The binder, a nanobody, covers a patch of helices and neighboring loops on S-adenosylmethionine decarboxylase proenzyme. All structures and outcomes here are computed predictions, not assay measurements.

Target sequence: MKKVLGEHLIIELYNCDPKILNNKDEIETILKKAAVESGSTVVGSVSHKFSPQGVSVATLIAESHLAIHTWPEHRYAAVDIFTCGDEADPSEAYRYIKDALKAEGWYVREMQRGLHSIQSDRLYLKL

Starting nanobody: QVQLQESGGGLVQPGGSLRLSCAASGTTSRIFAAGWYRQAPGKERELVASIYHSGRTKYAESVEGRFTISRDNVKNTLYLQMNSLKPEDTAMYYCRDGLYQSWGQGTQVTVSS

Predicted structure:
Amino acid sequence: MKKVLGEHLIIELYNCDPKILNNKDEIETILKKAAVESGSTVVGSVSHKFSPQGVSVATLIAESHLAIHTWPEHRYAAVDIFTCGDEADPSEAYRYIKDALKAEGWYVREMQRGLHSIQSDRLYLKL
Amino acid sequence: QVQLQESGGGLVQPGGSLRLSCAASGTTSRIFAAGWYRQAPGKERELVASIYHSGRTKYAESVEGRFTISRDNVKNTLYLQMNSLKPEDTAMYYCRDGLYQSWGQGTQVTVSS
């Protein structure tokens, strides 16, 4: 039994393909495929393309969500992957997205969410 | 969309083998990720095996070592090889595409002596 309720990946993707980053339908498909690859069940998705460029997508899964915001002019994407339960593997979603966007650089921070019994996070102790 | 058609079910003795097939059709889609599920009368549908785009597989504990999921991307067909069949494997077996979340119509497997 896990001691936490969920796992959240906060992801920076650098030097992505700007044509892909600016394609709303392709980005939405990429997130759905990533969710499936993680072992998640897609419930729904919303997407929006901005003027003059950039795409946002939020994909609701039974296990929580995926989200992405793109800046084609910077060849950059900000990605969130939040999964709950024991069956989903958010690292498989991350790997799929990174490869599908042809990212040439990345940074990933992992957060455990919903600690049951032990406070082990030292990010905030005193201000 | 994707359309799925199962075949290969039947009546078999305990210890026997069957190979289920699931043919997928659609405009241009190939199977991205998929699974086999089963439902015995009066019970909930349960996952038996999954195969992902990467080729990674997962199995229910009750079938591990006896069943093997695979796919043929040229034929766009998903398979379930079932060996060492037991009476508790009796169920309607369904394939499901994970991306489009489509179900087949099912194929009956009956294991009895």

Residues are numbered sequentially along each chain, not by an antibody scheme. Each step makes substitutions in the binder's running best and is compared with it.

## Step 1

Q: Neither Ser29 nor Arg30, in CDR1, steadily touches the target. What does Ser29Glu + Arg30Lys do?

A: It brings a predicted gain and becomes the running best. Neither new residue makes steady contact, though binder His53 now meets target Tyr96. Glu29 may suit the positive charge of nearby target Lys33.

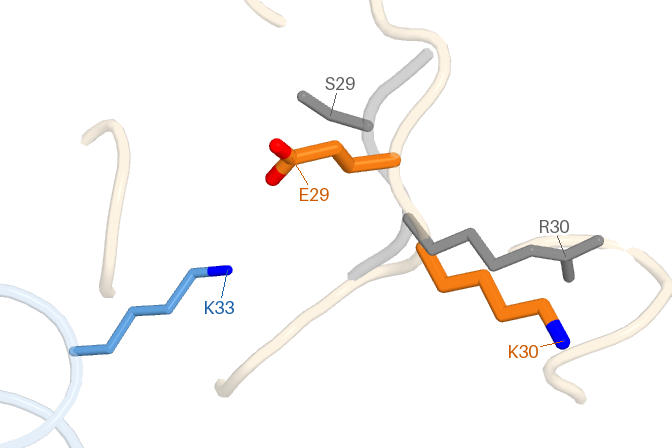
Ser29Glu + Arg30Lys with target Lys33, showing old side chains in gray, new ones in orange and target residues in blue. In every panel, a dashed line is a polar contact in that particular model; a bond that most other predictions lack is treated as absent in the text.

## Step 2

Q: In CDR2, Tyr52 rests against target Glu37 and Gly39, while Ser54 hydrogen-bonds to Glu37. How does Tyr52Lys + Ser54Asp fare?

A: The predicted loss is large, and no reliable binding mode emerges. Asp54 may be repelled by target Glu37.

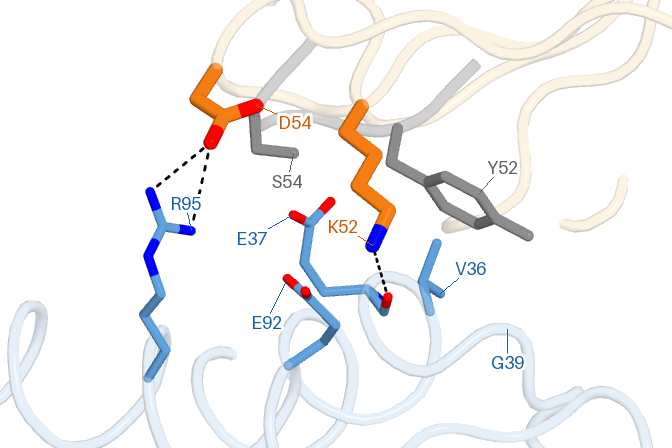
Tyr52Lys + Ser54Asp with target Val36, Glu37, Gly39, Glu92 and Arg95.

## Step 3

Q: What about Tyr52Lys + Leu99Tyr, which also replaces the CDR3 leucine lying against target Lys32 and Lys33?

A: This is predicted to weaken binding. Tyr99 keeps those contacts, and Lys52 hydrogen-bonds to target Glu37's backbone and pairs with Glu92. However, binder Arg56 and Gln101 lose their hydrogen bonds to the target backbone. Lys52 may compete with Arg56 for the same partners.

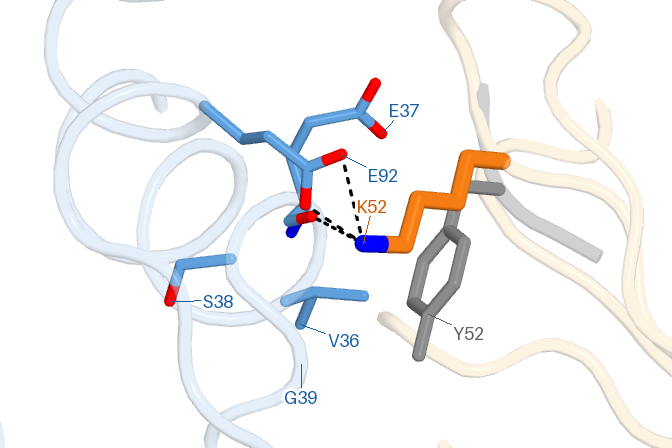
Tyr52Lys with target Val36, Glu37, Ser38, Gly39 and Glu92.

## Step 4

Q: Glu29 has no steady partner, whereas Ser54 bonds to target Glu37. What follows from Glu29Pro + Ser54Gly?

A: A large predicted loss follows, with the binder's placement uncertain. Glycine lacks serine's hydrogen-bonding hydroxyl, and proline may distort CDR1.

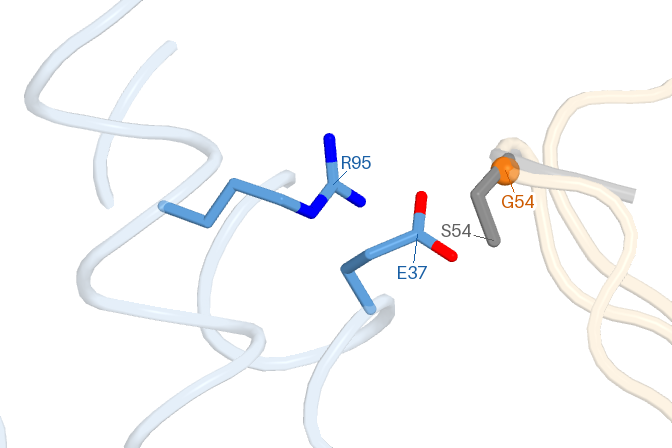
Ser54Gly with target Glu37 and Arg95.

## Step 5

Q: Phe32, in CDR1, lies against target Lys33, Val36 and Tyr96, and Leu99 against Lys32 and Lys33. What does Phe32Gly + Leu99Lys do?

A: It is computed to be strongly unfavorable, with no dependable pose. Likely causes are the missing ring and a positive charge beside the target's lysines.

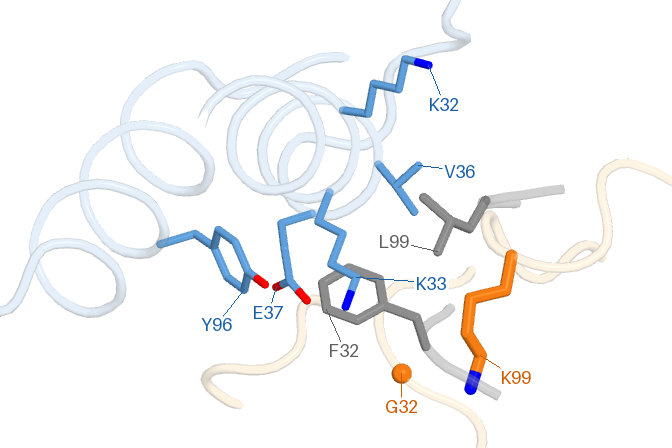
Phe32Gly + Leu99Lys with target Lys32, Lys33, Val36, Glu37 and Tyr96.

## Step 6

Q: Ala34, in CDR1, has no steady target contact, and Leu99 meets the target's lysines. How does Ala34Val + Leu99Phe fare?

A: The pair is predicted to strengthen binding and becomes the running best. Phe99 keeps the lysine contacts and reaches target Thr29, although binder His53 leaves target Tyr96. The ring may cover more surface, or Val34, still without steady contact, may support the loop.

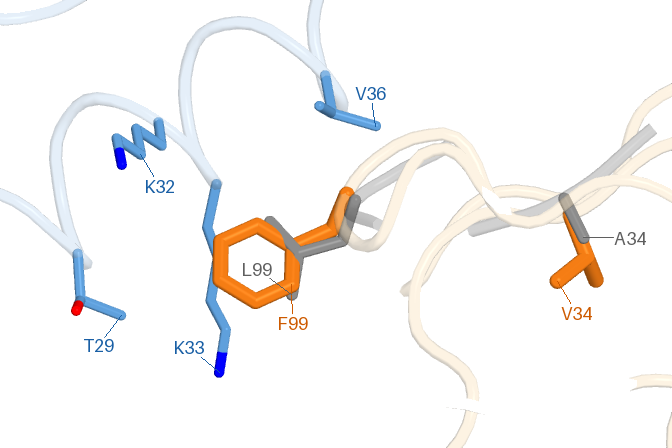
Ala34Val + Leu99Phe with target Thr29, Lys32, Lys33 and Val36.

## Step 7

Q: Phe99 touches target Thr29, Lys32 and Lys33, while its neighbor Tyr100 has no steady partner. What comes of Phe99Leu + Tyr100Arg?

A: The result is a predicted loss. Leu99 gives up target Thr29, and Arg100 finds no lasting contact. Added positive charge may be unwelcome near the target's lysines.

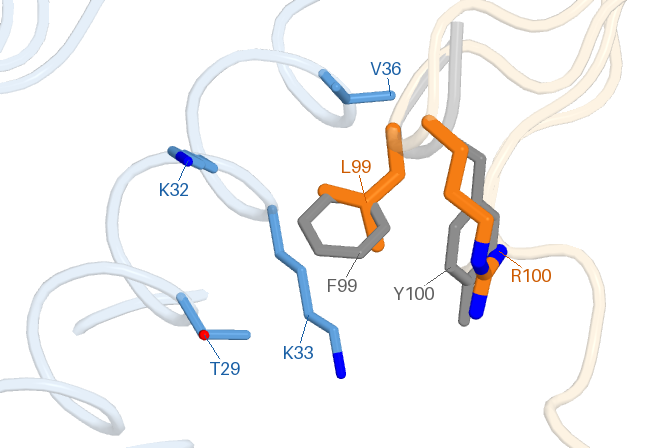
Phe99Leu + Tyr100Arg with target Thr29, Lys32, Lys33 and Val36.

## Step 8

Q: With Ser54 bonded to target Glu37 and Phe99 against the lysines, what does Ser54Tyr + Phe99Asn do?

A: It is predicted to weaken binding greatly, leaving the pose unresolved. Tyrosine may crowd target Glu37, and asparagine offers little nonpolar surface.

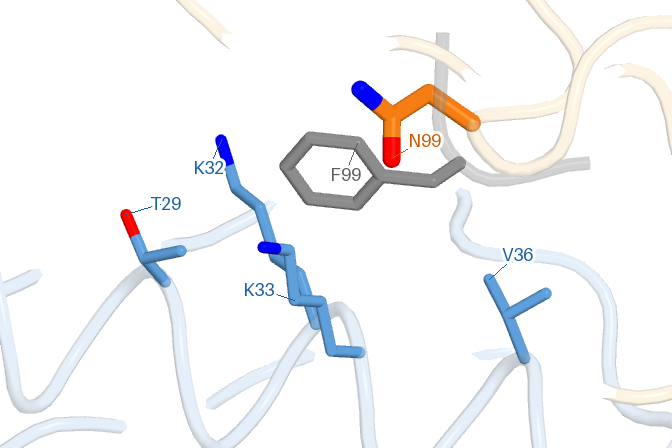
Phe99Asn, laid onto the earlier design's pose, with target Thr29, Lys32, Lys33 and Val36.

## Step 9

Q: The rings of Phe32 and Phe99 both touch target Lys33. How does Phe32Met + Phe99Pro fare?

A: A large loss is predicted, and no trustworthy complex forms. Methionine lacks the ring's flat face, and proline could bend CDR3.

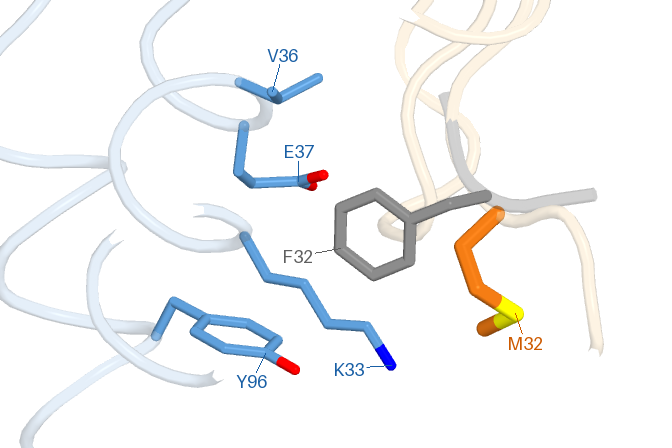
Phe32Met, laid onto the earlier design's pose, with target Lys33, Val36, Glu37 and Tyr96.

## Step 10

Q: Arg56, in CDR2, bonds to target Glu37's backbone and forms a salt bridge with Glu92, while Phe99 meets the lysines. What does Arg56Tyr + Phe99Tyr do?

A: It is computed to be highly unfavorable, with placement in doubt. Tyr99 kept its contacts in step 3, so losing arginine's charge seems the likelier cause.

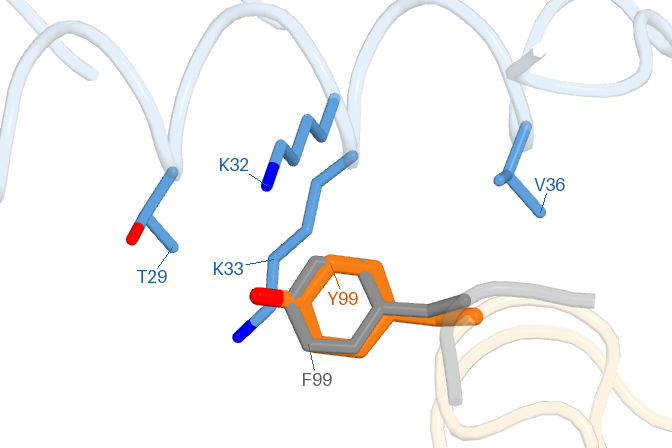
Phe99Tyr with target Thr29, Lys32, Lys33 and Val36.

## Step 11

Q: Ser54 bonds to target Glu37, and Phe99 covers Thr29 and the lysines. What follows from Ser54Ala + Phe99Ser?

A: The predicted loss is large, and the binder finds no convincing position. Removing a hydroxyl and a broad nonpolar contact could both contribute.

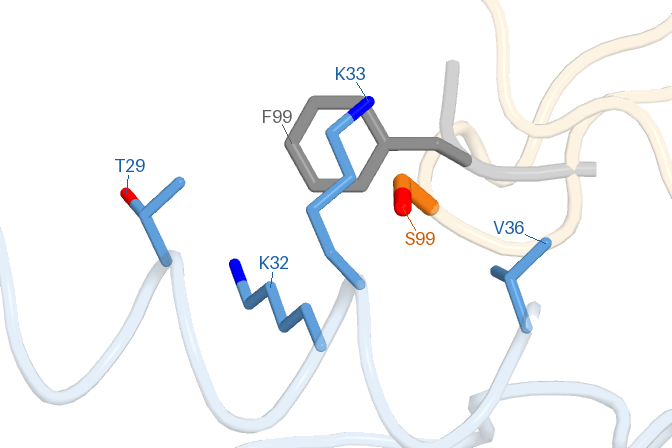
Phe99Ser with target Thr29, Lys32, Lys33 and Val36.

## Step 12

Q: Phe32 touches target Lys33, Val36 and Tyr96, and Arg56 links Glu37 and Glu92. How does Phe32Leu + Arg56Lys fare?

A: Binding is predicted to weaken sharply, without a reliable pose. Nonpolar character and charge are preserved, which suggests that shape matters at one or both positions.

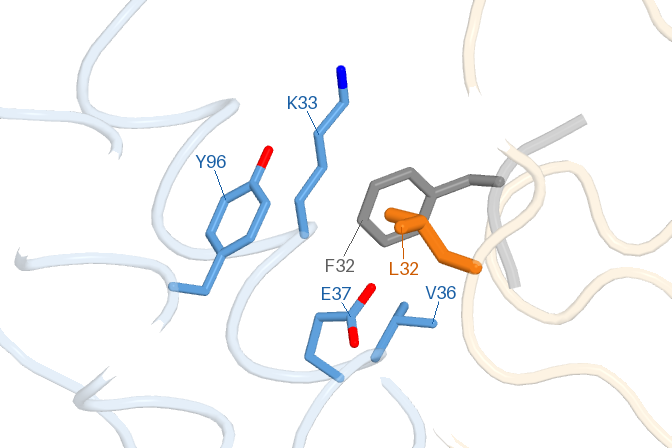
Phe32Leu with target Lys33, Val36, Glu37 and Tyr96.

## Step 13

Q: Tyr52 meets target Glu37 and Gly39, and Lys58, also in CDR2, starts out hydrogen-bonded and salt-bridged to Glu87. What does Tyr52Ile + Lys58Thr do?

A: It brings a large predicted loss and an uncertain pose. Isoleucine may cover less surface, and threonine cannot form a salt bridge.

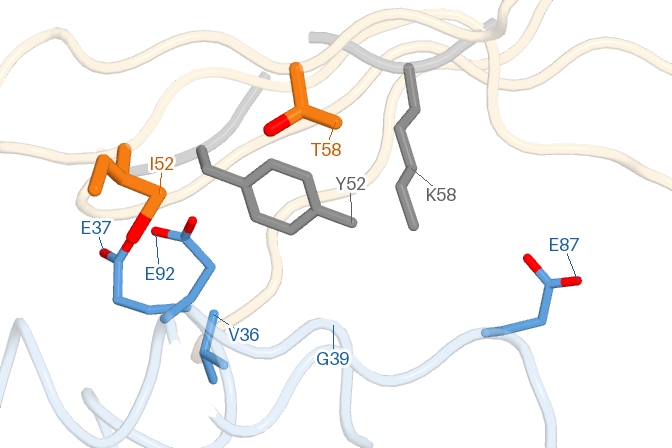
Tyr52Ile + Lys58Thr with target Val36, Glu37, Gly39, Glu87 and Glu92.

## Step 14

Q: Gly98, in CDR3, only grazes target Val36, while Phe99 covers Thr29 and the lysines. What comes of Gly98Phe + Phe99Leu?

A: It is computed to be favorable and becomes the running best. Phe98 still just brushes target Val36, Leu99 drops Thr29, and binder His53 regains target Tyr96. These contacts explain little, though replacing flexible glycine may steady CDR3.

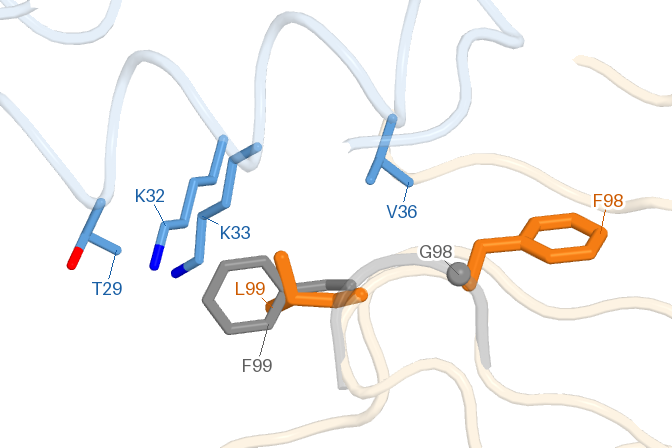
Gly98Phe + Phe99Leu with target Thr29, Lys32, Lys33 and Val36.

## Step 15

Q: Phe32 still meets target Lys33, Val36 and Tyr96, and Tyr52 now rests on Glu37 alone. How does Phe32Asp + Tyr52Lys fare?

A: A large loss is predicted, with no settled binding mode. Aspartate probably suits the nonpolar site at target Val36 poorly, and Lys52 may add to the cost.

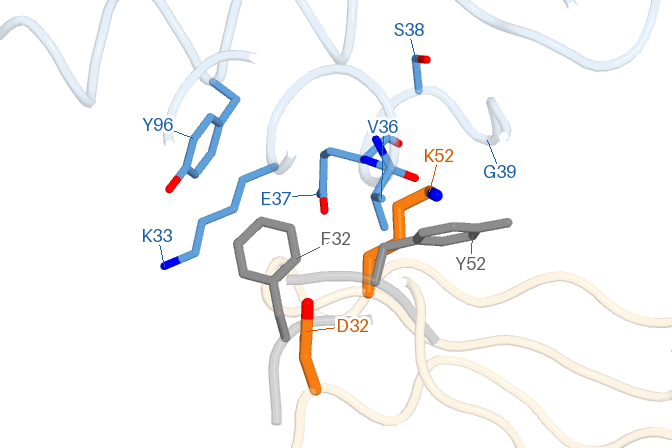
Phe32Asp + Tyr52Lys, laid onto the earlier design's pose, with target Lys33, Val36, Glu37, Ser38, Gly39 and Tyr96.

## Step 16

Q: Tyr52 and Arg56 both contact target Glu37, and Arg56 pairs with Glu92. What does Tyr52Ile + Arg56Tyr do?

A: It is predicted to weaken binding greatly. Ile52 keeps touching target Glu37, but Tyr56 holds no steady contact, pointing to arginine's lost bonds as a likely cause.

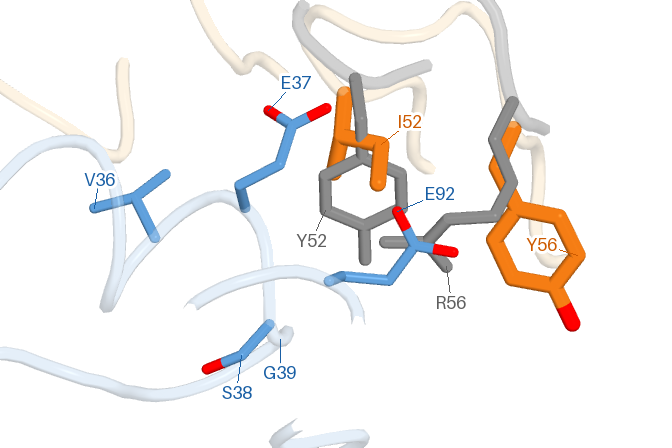
Tyr52Ile + Arg56Tyr with target Val36, Glu37, Ser38, Gly39 and Glu92.

## Step 17

Q: Tyr52 leans on target Glu37, and Ser54 hydrogen-bonds to it. What follows from Tyr52Arg + Ser54Glu?

A: The pair is computed to be strongly unfavorable. Arg52 stays against target Glu37, which binder Phe32 now also touches, while binder His53 loses target Tyr96. Glu54 forfeits serine's bonds and sits near target Glu37 and Glu92, where repulsion is likely.

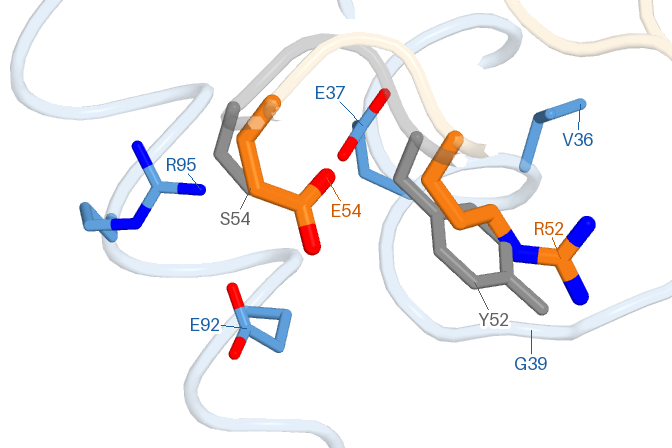
Tyr52Arg + Ser54Glu with target Val36, Glu37, Gly39, Glu92 and Arg95.

## Step 18

Q: Phe32 meets target Lys33, Val36 and Tyr96, while His53, in CDR2, touches Tyr96 and bonds to Glu37 through its own backbone. How does Phe32Glu + His53Val fare?

A: The predicted loss is large. Val53 preserves histidine's contacts, Glu32 forms a salt bridge with target Lys33, and binder Arg56 adds one with target Glu37. These charge pairs apparently cannot replace the ring's packing.

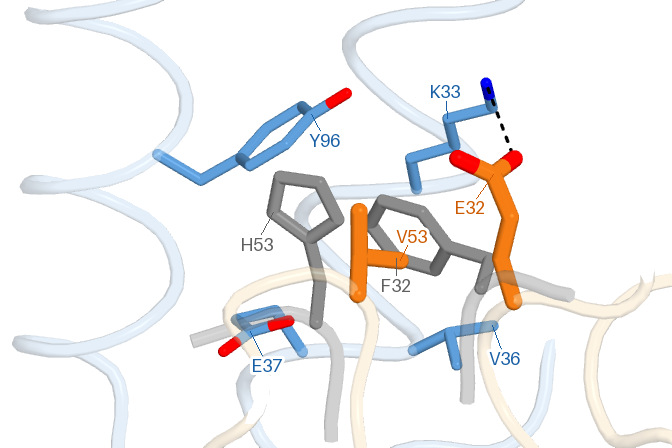
Phe32Glu + His53Val with target Lys33, Val36, Glu37 and Tyr96.

## Step 19

Q: Arg56 engages target Glu37 and Glu92, whereas Lys58 now only skims Glu87. What does Arg56Leu + Lys58Phe do?

A: It brings a large predicted loss. Leu56 touches target Glu92 without arginine's salt bridge or hydrogen bond, and Phe58 has no steady partner. This acidic surface probably prefers positive charge.

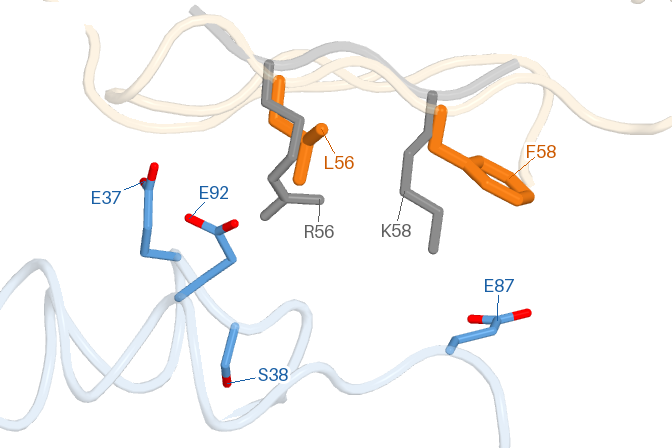
Arg56Leu + Lys58Phe with target Glu37, Ser38, Glu87 and Glu92.

## The overall best

The design from step 14 is the overall best, with a large predicted gain over the start and a confidently modelled interface. It carries Ser29Glu + Arg30Lys + Ala34Val + Gly98Phe, with leucine restored at position 99. In this model, binder Glu29 forms a salt bridge with target Lys33.

Final nanobody: QVQLQESGGGLVQPGGSLRLSCAASGTTEKIFAVGWYRQAPGKERELVASIYHSGRTKYAESVEGRFTISRDNVKNTLYLQMNSLKPEDTAMYYCRDFLYQSWGQGTQVTVSS

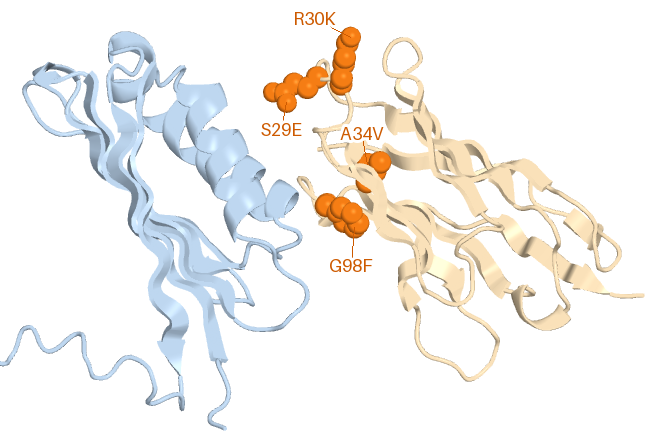
The whole final complex, with the target in pale blue, the binder in pale orange and side chains that differ from the start as orange spheres.

## What this target wants

Substitutions came in pairs, so individual preferences are inferred. The predictions favor an aromatic ring at binder position 32 against target Lys33, Val36 and Tyr96, and leucine or phenylalanine at 99 against target Lys32 and Lys33. An acidic side chain at binder position 29 can complement that basic patch.

Around target Glu37, they favor the binder's Tyr52 for packing, the backbone at 53 and a small serine at 54 for hydrogen bonds, and Arg56, which also pairs with target Glu92. Binder Gln101 adds a hydrogen bond to target Val42's backbone, though it was never varied.

The predictions argue against negative charge at binder position 54, small or charged residues at 99, replacing Arg56, and trading Phe32's ring for a salt bridge.